# A nanobody against a GIY-YIG-like surface: reading an interface one substitution at a timeThe target is an endonuclease from Candidatus Marinimicrobia, and the sequence shown may be one domain of it.

Target sequence: MRDFQFMFTVYIIQSEEGYVYVGQTNDMDRRLREHNSGHSCWTKRGNNWVLLYQENYETRVGAVRRERYFKTGIGRKWIYEVVLKYGS

Starting nanobody (VHH), numbered sequentially along the chain: QVQLVESGGGLVQAGGSLRLSCAASRSISSLLAVGWYRQAPGKQRELVADILKGGGTNYADSVKGRFTIARDNAKNTAYLQMNSLKPEDTAVYYCNAVQRGRVATMLWGQGTQVTVSS

This is the structural model for those sequences.
């Protein structure tokens, strides 16, 4: 991990209102700032987005496939049970 | 950080059994999830089984009824009992865990090879 320069991150953020968003990026700090500044279409509806969970991938293909999984019914159940229910 | 060390892989004939172990360097009961993924040649890494902090378990459809995941909190170890092995189970098996923190993260072991001969 510490030797990789082009890491892809699959992440889960939550707003203070309780909205949950799944995304992927190659620059997590920038992306979180974009969400919190209203510069992202889907997340401008929420405020004060907090990073709850991240996974790192060496390839974009791997990250995209994981992001797609999290957007399925089974993946959303995993998010609830692993990240939301016990993660705080 | 938590370290994960797998053991128990190897070569086995179809129909046989193996038990994989994943030892955690810290309390396994504090992890949000612990389990195994596998990656066969030419395929993407896929979930095999996990066990969640609350005790719930998840299995890939392809292994249901044949594989059983368990954890032993006293030994800080998770186990994957693999029965009725098939050649399509051949893969590198990676222990993984979701570590609690300000940001929860997924951690990976180094992987152990399981090869099932016909």
């Amino acid at each position: 991990m510490r030797d990789f320069q082009f890491m892809f991150t699959v992440y889960i953020i939550q707003s203070e209102e309780g909205y949950v968003y799944v995304g992927q990026t190659n620059d997590m700090d920038r992306r979180l700032r974009e969400h919190n500044s209203g510069h992202s279409c889907w997340t401008k509806r929420g405020n004060n987005w907090v990073l709850l969970y991240q996974e790192n991938y060496e390839t974009r293909v791997g990250a995209v496939r994981r992001e797609r999984y999290f957007k399925t019914g089974i993946g959303r159940k995993w998010i609830y049970e692993v990240v939301l229910k016990y993660g705080s | 950080q938590v370290q994960l060390v797998e053991s128990g892989g190897g070569l086995v004939q179809a129909g046989g059994s193996l038990r994989l172990s994943c030892a955690a360097s810290r309390s396994i009961s504090s992890l949000l999830a612990v389990g195994w993924y596998r990656q066969a040649p030419g395929k993407q890494r896929e979930l095999v089984a996990d066990i969640l902090k609350g005790g719930g378990t998840n299995y890939a459809d392809s292994v249901k009824g044949r594989f059983t995941i368990a954890r032993d909190n006293a030994k800080n170890t998770a186990y994957l009992q693999m029965n009725s092995l098939k050649p399509e189970d051949t893969a590198v098996y990676y222990c993984n865990a979701v570590q609690r923190g300000r940001v929860a993260t997924m951690l990976w072991g180094q992987g152990t090879q399981v090869t099932v001969s016909s």

Every structure and outcome described here is computed by a prediction model, and none has been tested in the laboratory.

## CDR3 along the target's strand

The first design combines two substitutions, L52M in CDR2 and V98L in CDR3. Its predicted affinity is much lower, so the parent sequence stays as it is. In the parent, L52 lies against the target's E81 and V82, while V98 touches the target's Y53, W78 and V82. The model finds no reliable placement for the new pair. Both replacements are still nonpolar, so the contacts offer no clear reason for so large a drop.

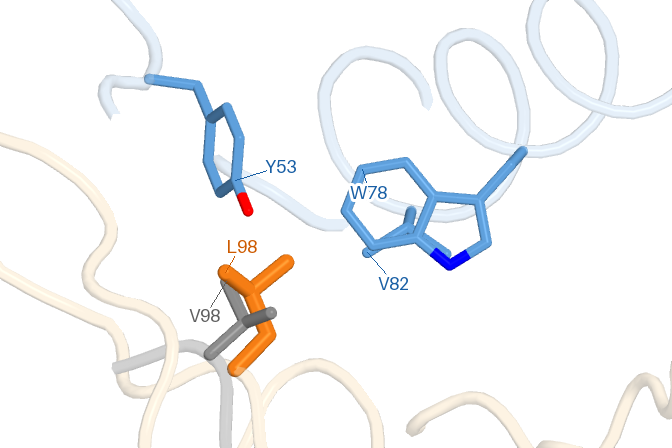
V98L beside the target's Y53, W78 and V82, with the old side chain in gray, the new one in orange and the target's residues in blue. In every panel, a dashed line is a polar contact in that particular model; the text follows the consensus of the predictions, so the two can differ.

The next design pairs V98P with M106Y, both in CDR3. It is expected to be a much weaker binder, and the parent sequence is kept. V98 starts with its contacts to the target's Y53, W78 and V82, and M106 rests on the target's E55 and W78. Neither new residue can be placed with confidence. Tyrosine is bulkier and more polar than methionine, which may suit this spot poorly, but the two substitutions are not separated here.

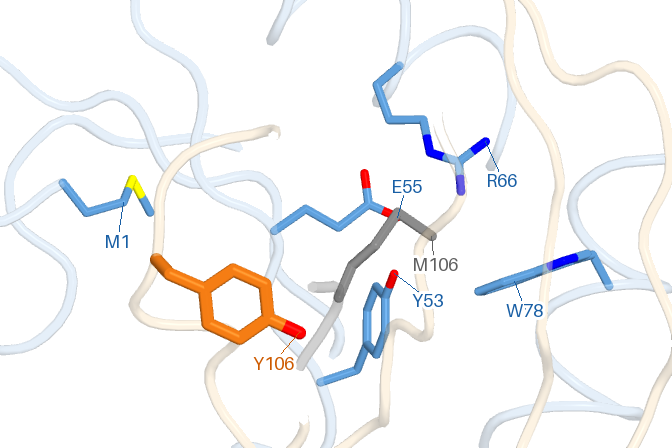
M106Y laid onto the earlier design's pose, near the target's Y53, E55 and W78.

A104P, also in CDR3, is tested alone. Predicted affinity falls, and the parent sequence remains. A104 shares backbone hydrogen bonds with the target's L52 and Q54 and touches the target's Y53. P104 keeps only the Y53 contact. Proline is less able to take part in backbone hydrogen bonding, and that loss probably accounts for the fall.

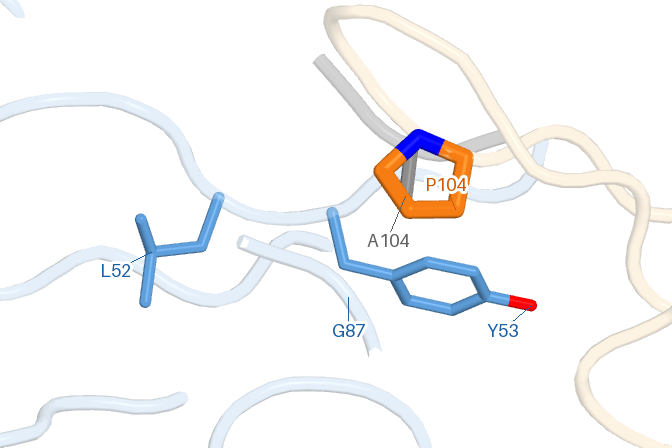
A104P beside the target's L52, Y53 and G87.

Three CDR3 substitutions come together in the following design: V103I, A104V and M106L. Predicted affinity decreases greatly, leaving the parent sequence unchanged. V103 contacts the target's L51, Y53 and Q54, A104 has its backbone bonds to L52 and Q54, and M106 covers the target's E55 and W78. The variant has no dependable pose. Isoleucine and valine are larger than the residues they replace, so crowding is a possible cause, though the trio cannot be untangled.

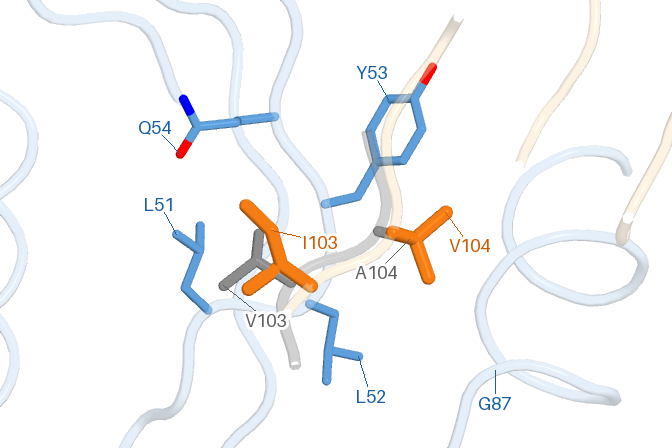
V103I and A104V beside the target's L51, L52, Y53, Q54 and G87.

R100F and T105I are made together, again in CDR3. Predicted affinity is essentially unchanged, and the parent sequence is retained. The side chain of R100 hydrogen-bonds to the backbone of the target's Y86; F100 instead lies against the target's G87. T105 sits on the target's Q54, whereas I105 makes only slight contact with Y53 and Q54. V103, A104 and M106 each lose a contact, while L32 gains the target's V82. These gains and losses may roughly cancel.

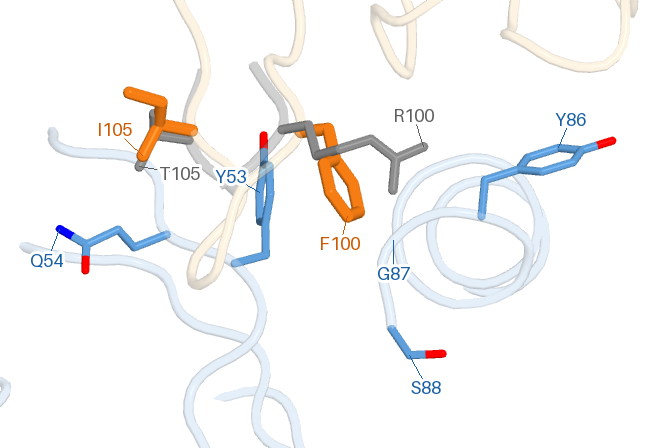
R100F and T105I beside the target's Y53, Q54, Y86, G87 and S88.

Q99E and V103P form the next CDR3 pair. Predicted affinity is higher, and both substitutions are carried into the new parent sequence. Residue 99 has no lasting contact with the target before or after the change. V103 touches the target's L51, Y53 and Q54; P103 keeps these and adds L52, although A104 loses its contact with Y53. The broader nonpolar contact at 103 is a plausible source of the gain, but Q99E is never tested alone.

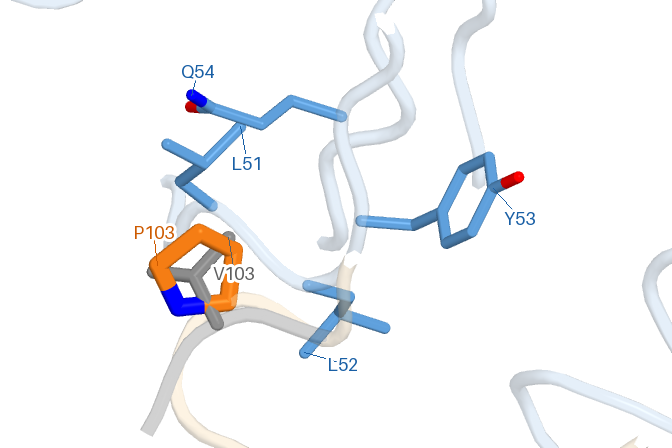
V103P beside the target's L51, L52, Y53 and Q54.

## CDR1 and the centre of CDR3

L32Y in CDR1 is joined by A104S in CDR3. This design is expected to be a weaker binder, so the parent sequence stands. L32 lies on the target's Y86 and G87; Y32 covers V82 and Y86. S104 preserves the backbone bonds to the target's L52 and Q54 and touches Y53 again, while R100 gains contacts with the target's V82 and V83. On contacts alone the design looks no poorer, so the fall goes unexplained.

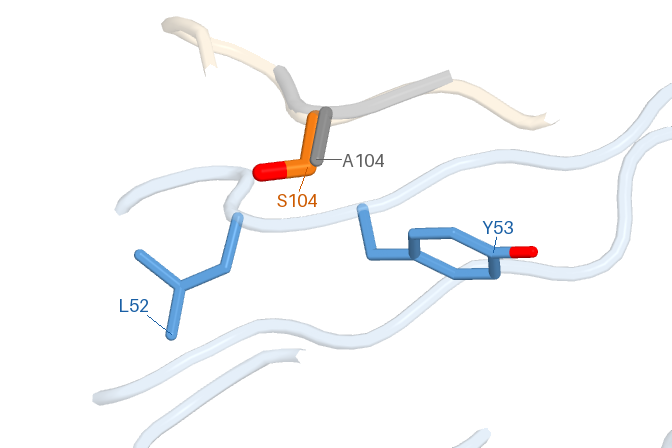
A104S beside the target's L52 and Y53.

P103T, A104G and T105I replace three consecutive CDR3 residues. Predicted affinity falls sharply, and the parent sequence is kept. P103 spans the target's L51, L52, Y53 and Q54, A104 contributes its backbone bonds, and T105 only grazes Y53 and Q54. No trustworthy pose emerges for the variant. Threonine is more polar than proline and may fit this largely nonpolar contact less well, but any of the three could be responsible.

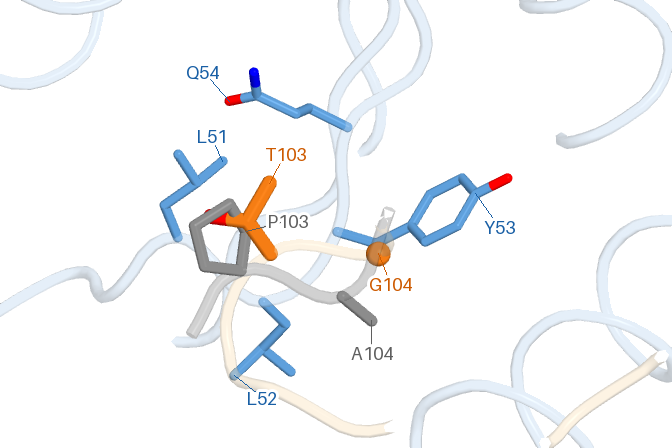
P103T and A104G laid onto the earlier design's pose, near the target's L51, L52, Y53 and Q54.

A104V is now tried alone. Predicted affinity is much lower, and the parent sequence does not change. V104 holds the backbone bonds to the target's L52 and Q54 and adds contacts with Y53 and G87. Elsewhere, Y37 gains a hydrogen bond to the target's R66, but A33 loses V82 and V98 loses Y53. The larger side chain probably crowds this spot and disturbs its neighbours.

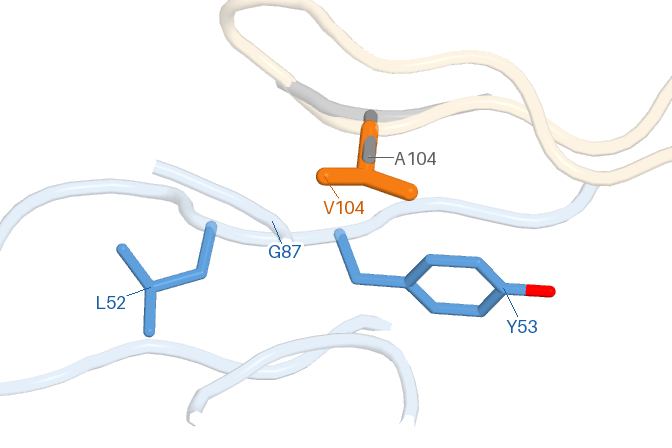
A104V beside the target's L52, Y53 and G87.

## CDR2 and the target's helix

D50E is a single substitution in CDR2. Predicted affinity increases, and E50 joins the parent sequence. D50 has only slight contact with the target's W78, whereas E50 hydrogen-bonds to it. Glutamate carries the same charge as aspartate on a longer side chain, and the extra reach is the likely benefit.

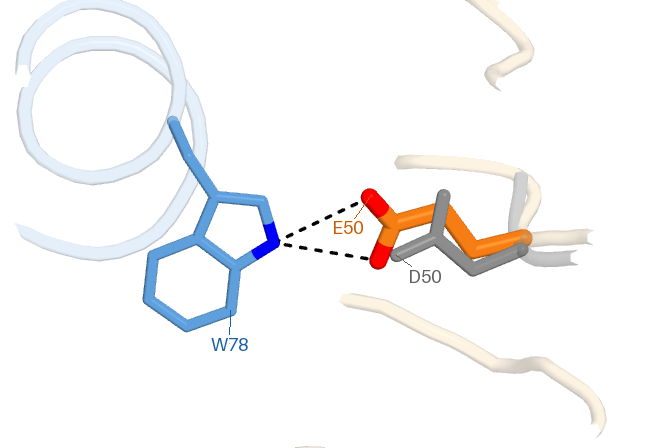
D50E beside the target's W78.

One substitution in each CDR makes up the next design: L32Y, G54D and R100K. It is expected to be a much weaker binder, and the parent sequence holds. Y32 keeps the contacts with the target's Y86 and G87 and adds a hydrogen bond to the backbone of Y86. D54, however, places a negative charge close to the target's E81, where glycine had none. K100 loses the side-chain bonds that R100 makes to the backbone of the target's Y86 and S88, and L52 loses V82. Repulsion between like charges may contribute, though the substitutions are not separated.

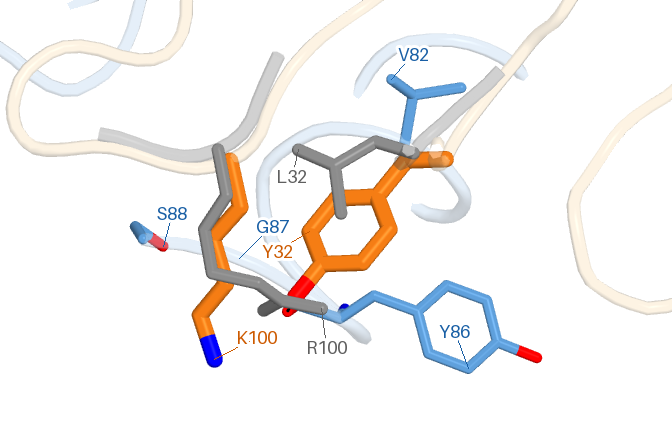
L32Y and R100K beside the target's V82, Y86, G87 and S88.

T57I, in CDR2, stands alone. Predicted affinity stays about the same, and the parent sequence keeps T57. Neither threonine nor isoleucine has a lasting contact with the target, which fits the flat result.

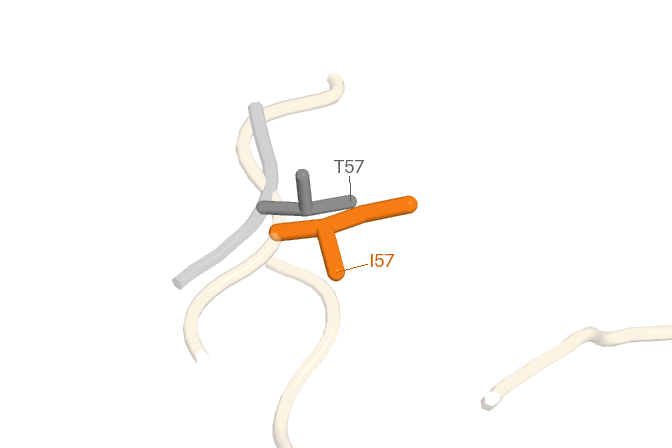
T57I, with no target residue close enough to be drawn.

G56I and T57I in CDR2 are combined with V98P in CDR3. Predicted affinity rises, and all three substitutions enter the parent sequence. G56 has no steady contact, but I56 reaches the target's I74 and K77. P98 retains W78 and V82 and gives up Y53. E50 exchanges its hydrogen bond to the target's W78 for one to Y69, and A33 now meets W78, while L32 loses G87 and L52 loses V82. The new nonpolar contact at I56 is a reasonable explanation, but it is not isolated from the other changes.

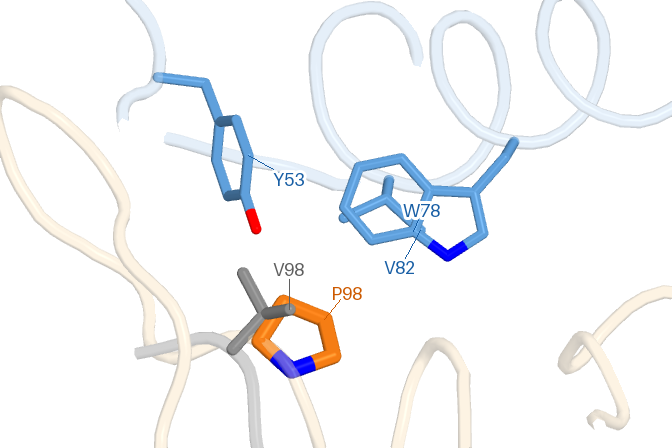
V98P beside the target's Y53, W78 and V82.

## The three CDRs around W78

L32D, L52V and T105W change one residue in each CDR. Predicted affinity drops greatly, and the parent sequence remains. L32 lies against the target's V82 and Y86, L52 against W78 and E81, and T105 only brushes Y53 and Q54. The variant's pose is too uncertain to compare. An acidic residue at 32 would put charge into a mainly nonpolar contact, a possible but unproven cause.

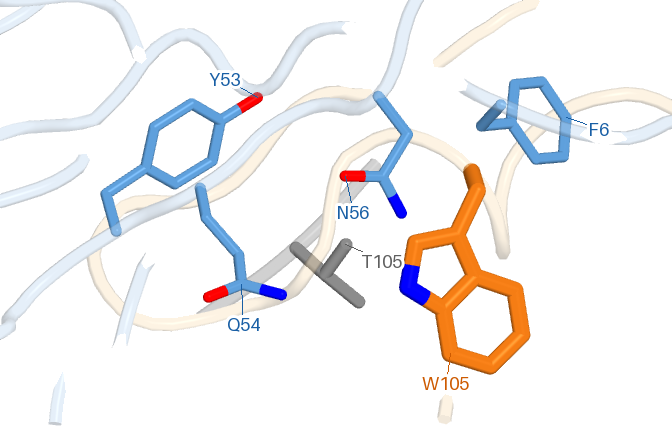
T105W laid onto the earlier design's pose, near the target's Y53 and Q54.

G54R in CDR2 is paired with P103V in CDR3. Predicted affinity is lower, so the parent sequence is retained. R54 keeps the backbone hydrogen bond to the target's E81 and adds side-chain contact with it; K53 also gains a backbone bond there. V103 holds on to the target's L51 and Y53 but loses L52 and Q54. The smaller contact at 103 may outweigh the gains near E81.

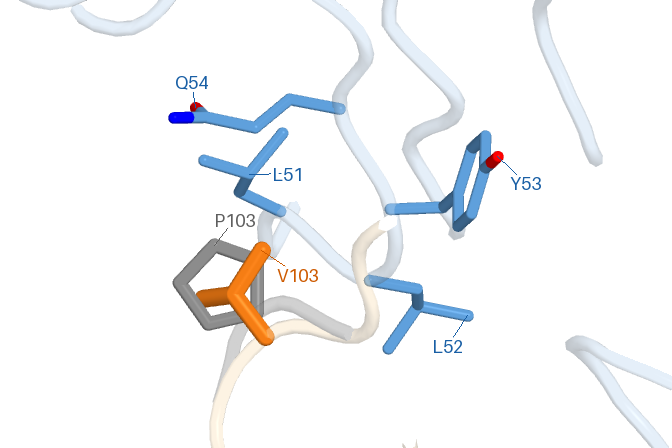
P103V beside the target's L51, L52, Y53 and Q54.

G54A tests the same CDR2 position alone. Predicted affinity hardly moves, and G54 stays in the parent sequence. The glycine's backbone hydrogen bond to the target's E81 gives way to a slight contact from A54. That bond therefore seems to matter little to the prediction.

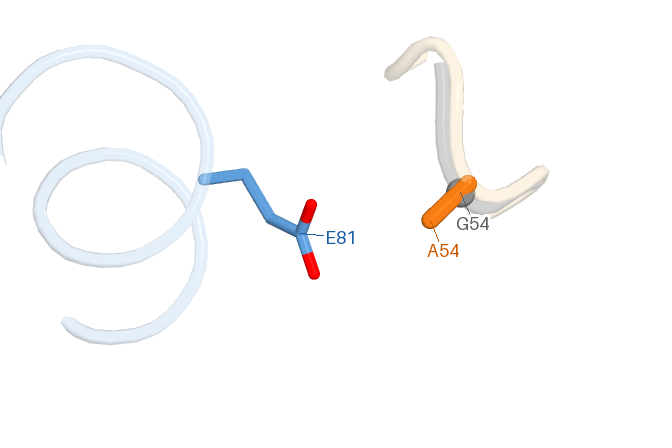
G54A beside the target's E81.

A33S in CDR1 accompanies P103I and T105S in CDR3. This is expected to be a much weaker binder, and the parent sequence is unchanged. S33 replaces alanine's nonpolar contact with the target's W78 by a hydrogen bond. I103 keeps L51 and Y53 but loses L52 and Q54, while S105 still only grazes Y53 and Q54. K53 gains a backbone bond to E81. Reduced contact at 103 may again play a part, without explaining the full size of the drop.

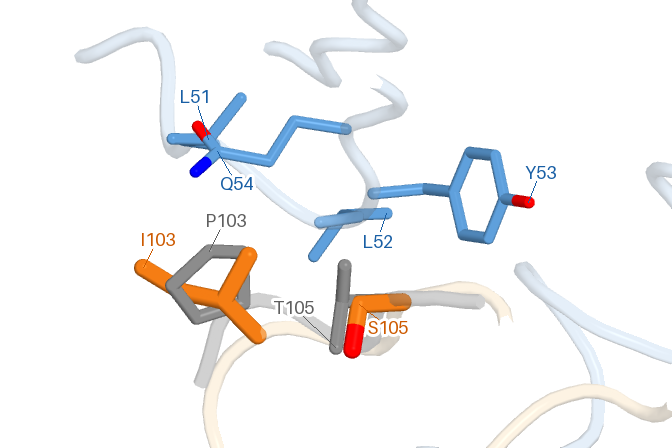
P103I and T105S beside the target's L51, L52, Y53 and Q54.

L52Q and N58K are both in CDR2. Predicted affinity falls steeply, and the parent sequence is kept. L52 covers the target's W78 and E81, and N58 touches I74. Neither replacement settles into a reliable position. Polar glutamine and charged lysine are probably poorer matches for these partly nonpolar contacts, but their effects cannot be told apart.

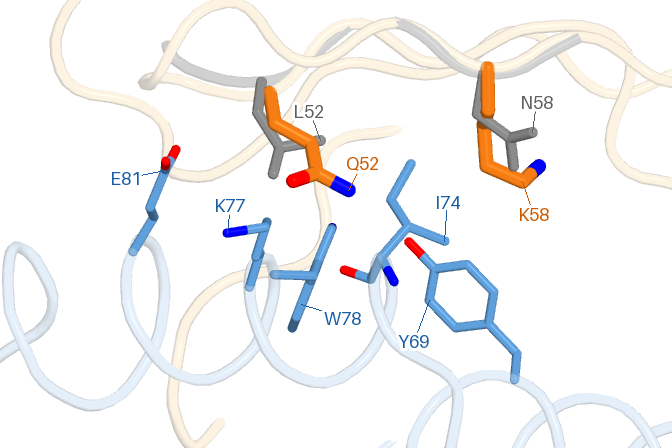
L52Q and N58K laid onto the earlier design's pose, near the target's I74, K77, W78 and E81.

E50T returns to CDR2 as a single substitution. Predicted affinity is much lower, and E50 remains in the parent sequence. E50 hydrogen-bonds to the target's Y69 and lies against it; T50 has no steady contact, and the whole pose shifts. Threonine is shorter and uncharged, so it probably cannot replace glutamate's interaction.

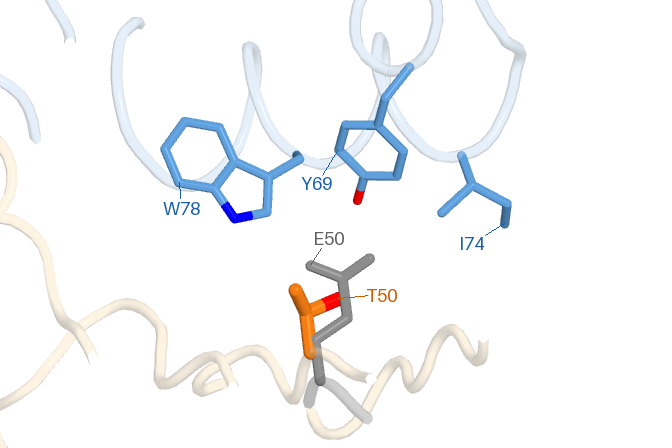
E50T beside the target's Y69, I74 and W78.

The overall best is the design that brings in G56I, T57I and V98P on top of Q99E, V103P and D50E. Its predicted affinity is much higher than that of the starting nanobody, though confidence in its modelled interface is only moderate.

Best design: QVQLVESGGGLVQAGGSLRLSCAASRSISSLLAVGWYRQAPGKQRELVAEILKGGIINYADSVKGRFTIARDNAKNTAYLQMNSLKPEDTAVYYCNAPERGRPATMLWGQGTQVTVSS

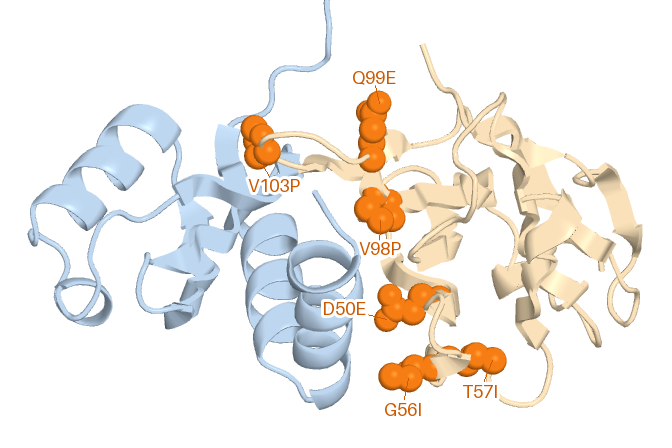
The whole complex of the best design, with the target in pale blue, the nanobody in pale orange and the side chains that differ from the start as orange spheres.

## What this target wants from a binder

The predictions favor a nonpolar core around the target's W78 and V82, bordered by a CDR3 that runs along the strand from L51 to E55.

At 104, a small residue with its backbone free to bond to the target's L52 and Q54 is best supported: proline and valine each lower predicted affinity on their own. Beside it, P103 offers broad nonpolar contact. Valine, isoleucine and threonine all accompany losses there, though always with other substitutions. M106 covers E55 and W78, and its tyrosine and leucine replacements also appear only in weaker-predicted combinations.

Position 50 calls for a long acidic side chain. Glutamate improves on aspartate, and threonine forfeits the gain, both in single tests. L32 and L52 supply nonpolar contact, and every design that changes either one is predicted to be weaker, but never in isolation. I56 adds contact with I74 and K77, and P98 is compatible with the best design; their separate contributions remain unknown.

Some positions are more forgiving. Isoleucine at 57 and alanine at 54 change little when tested alone. Even so, a negative charge at 54 is best avoided near E81. R100 bonds to the backbone of Y86, yet R100F with T105I leaves the prediction level, so arginine there looks useful rather than essential.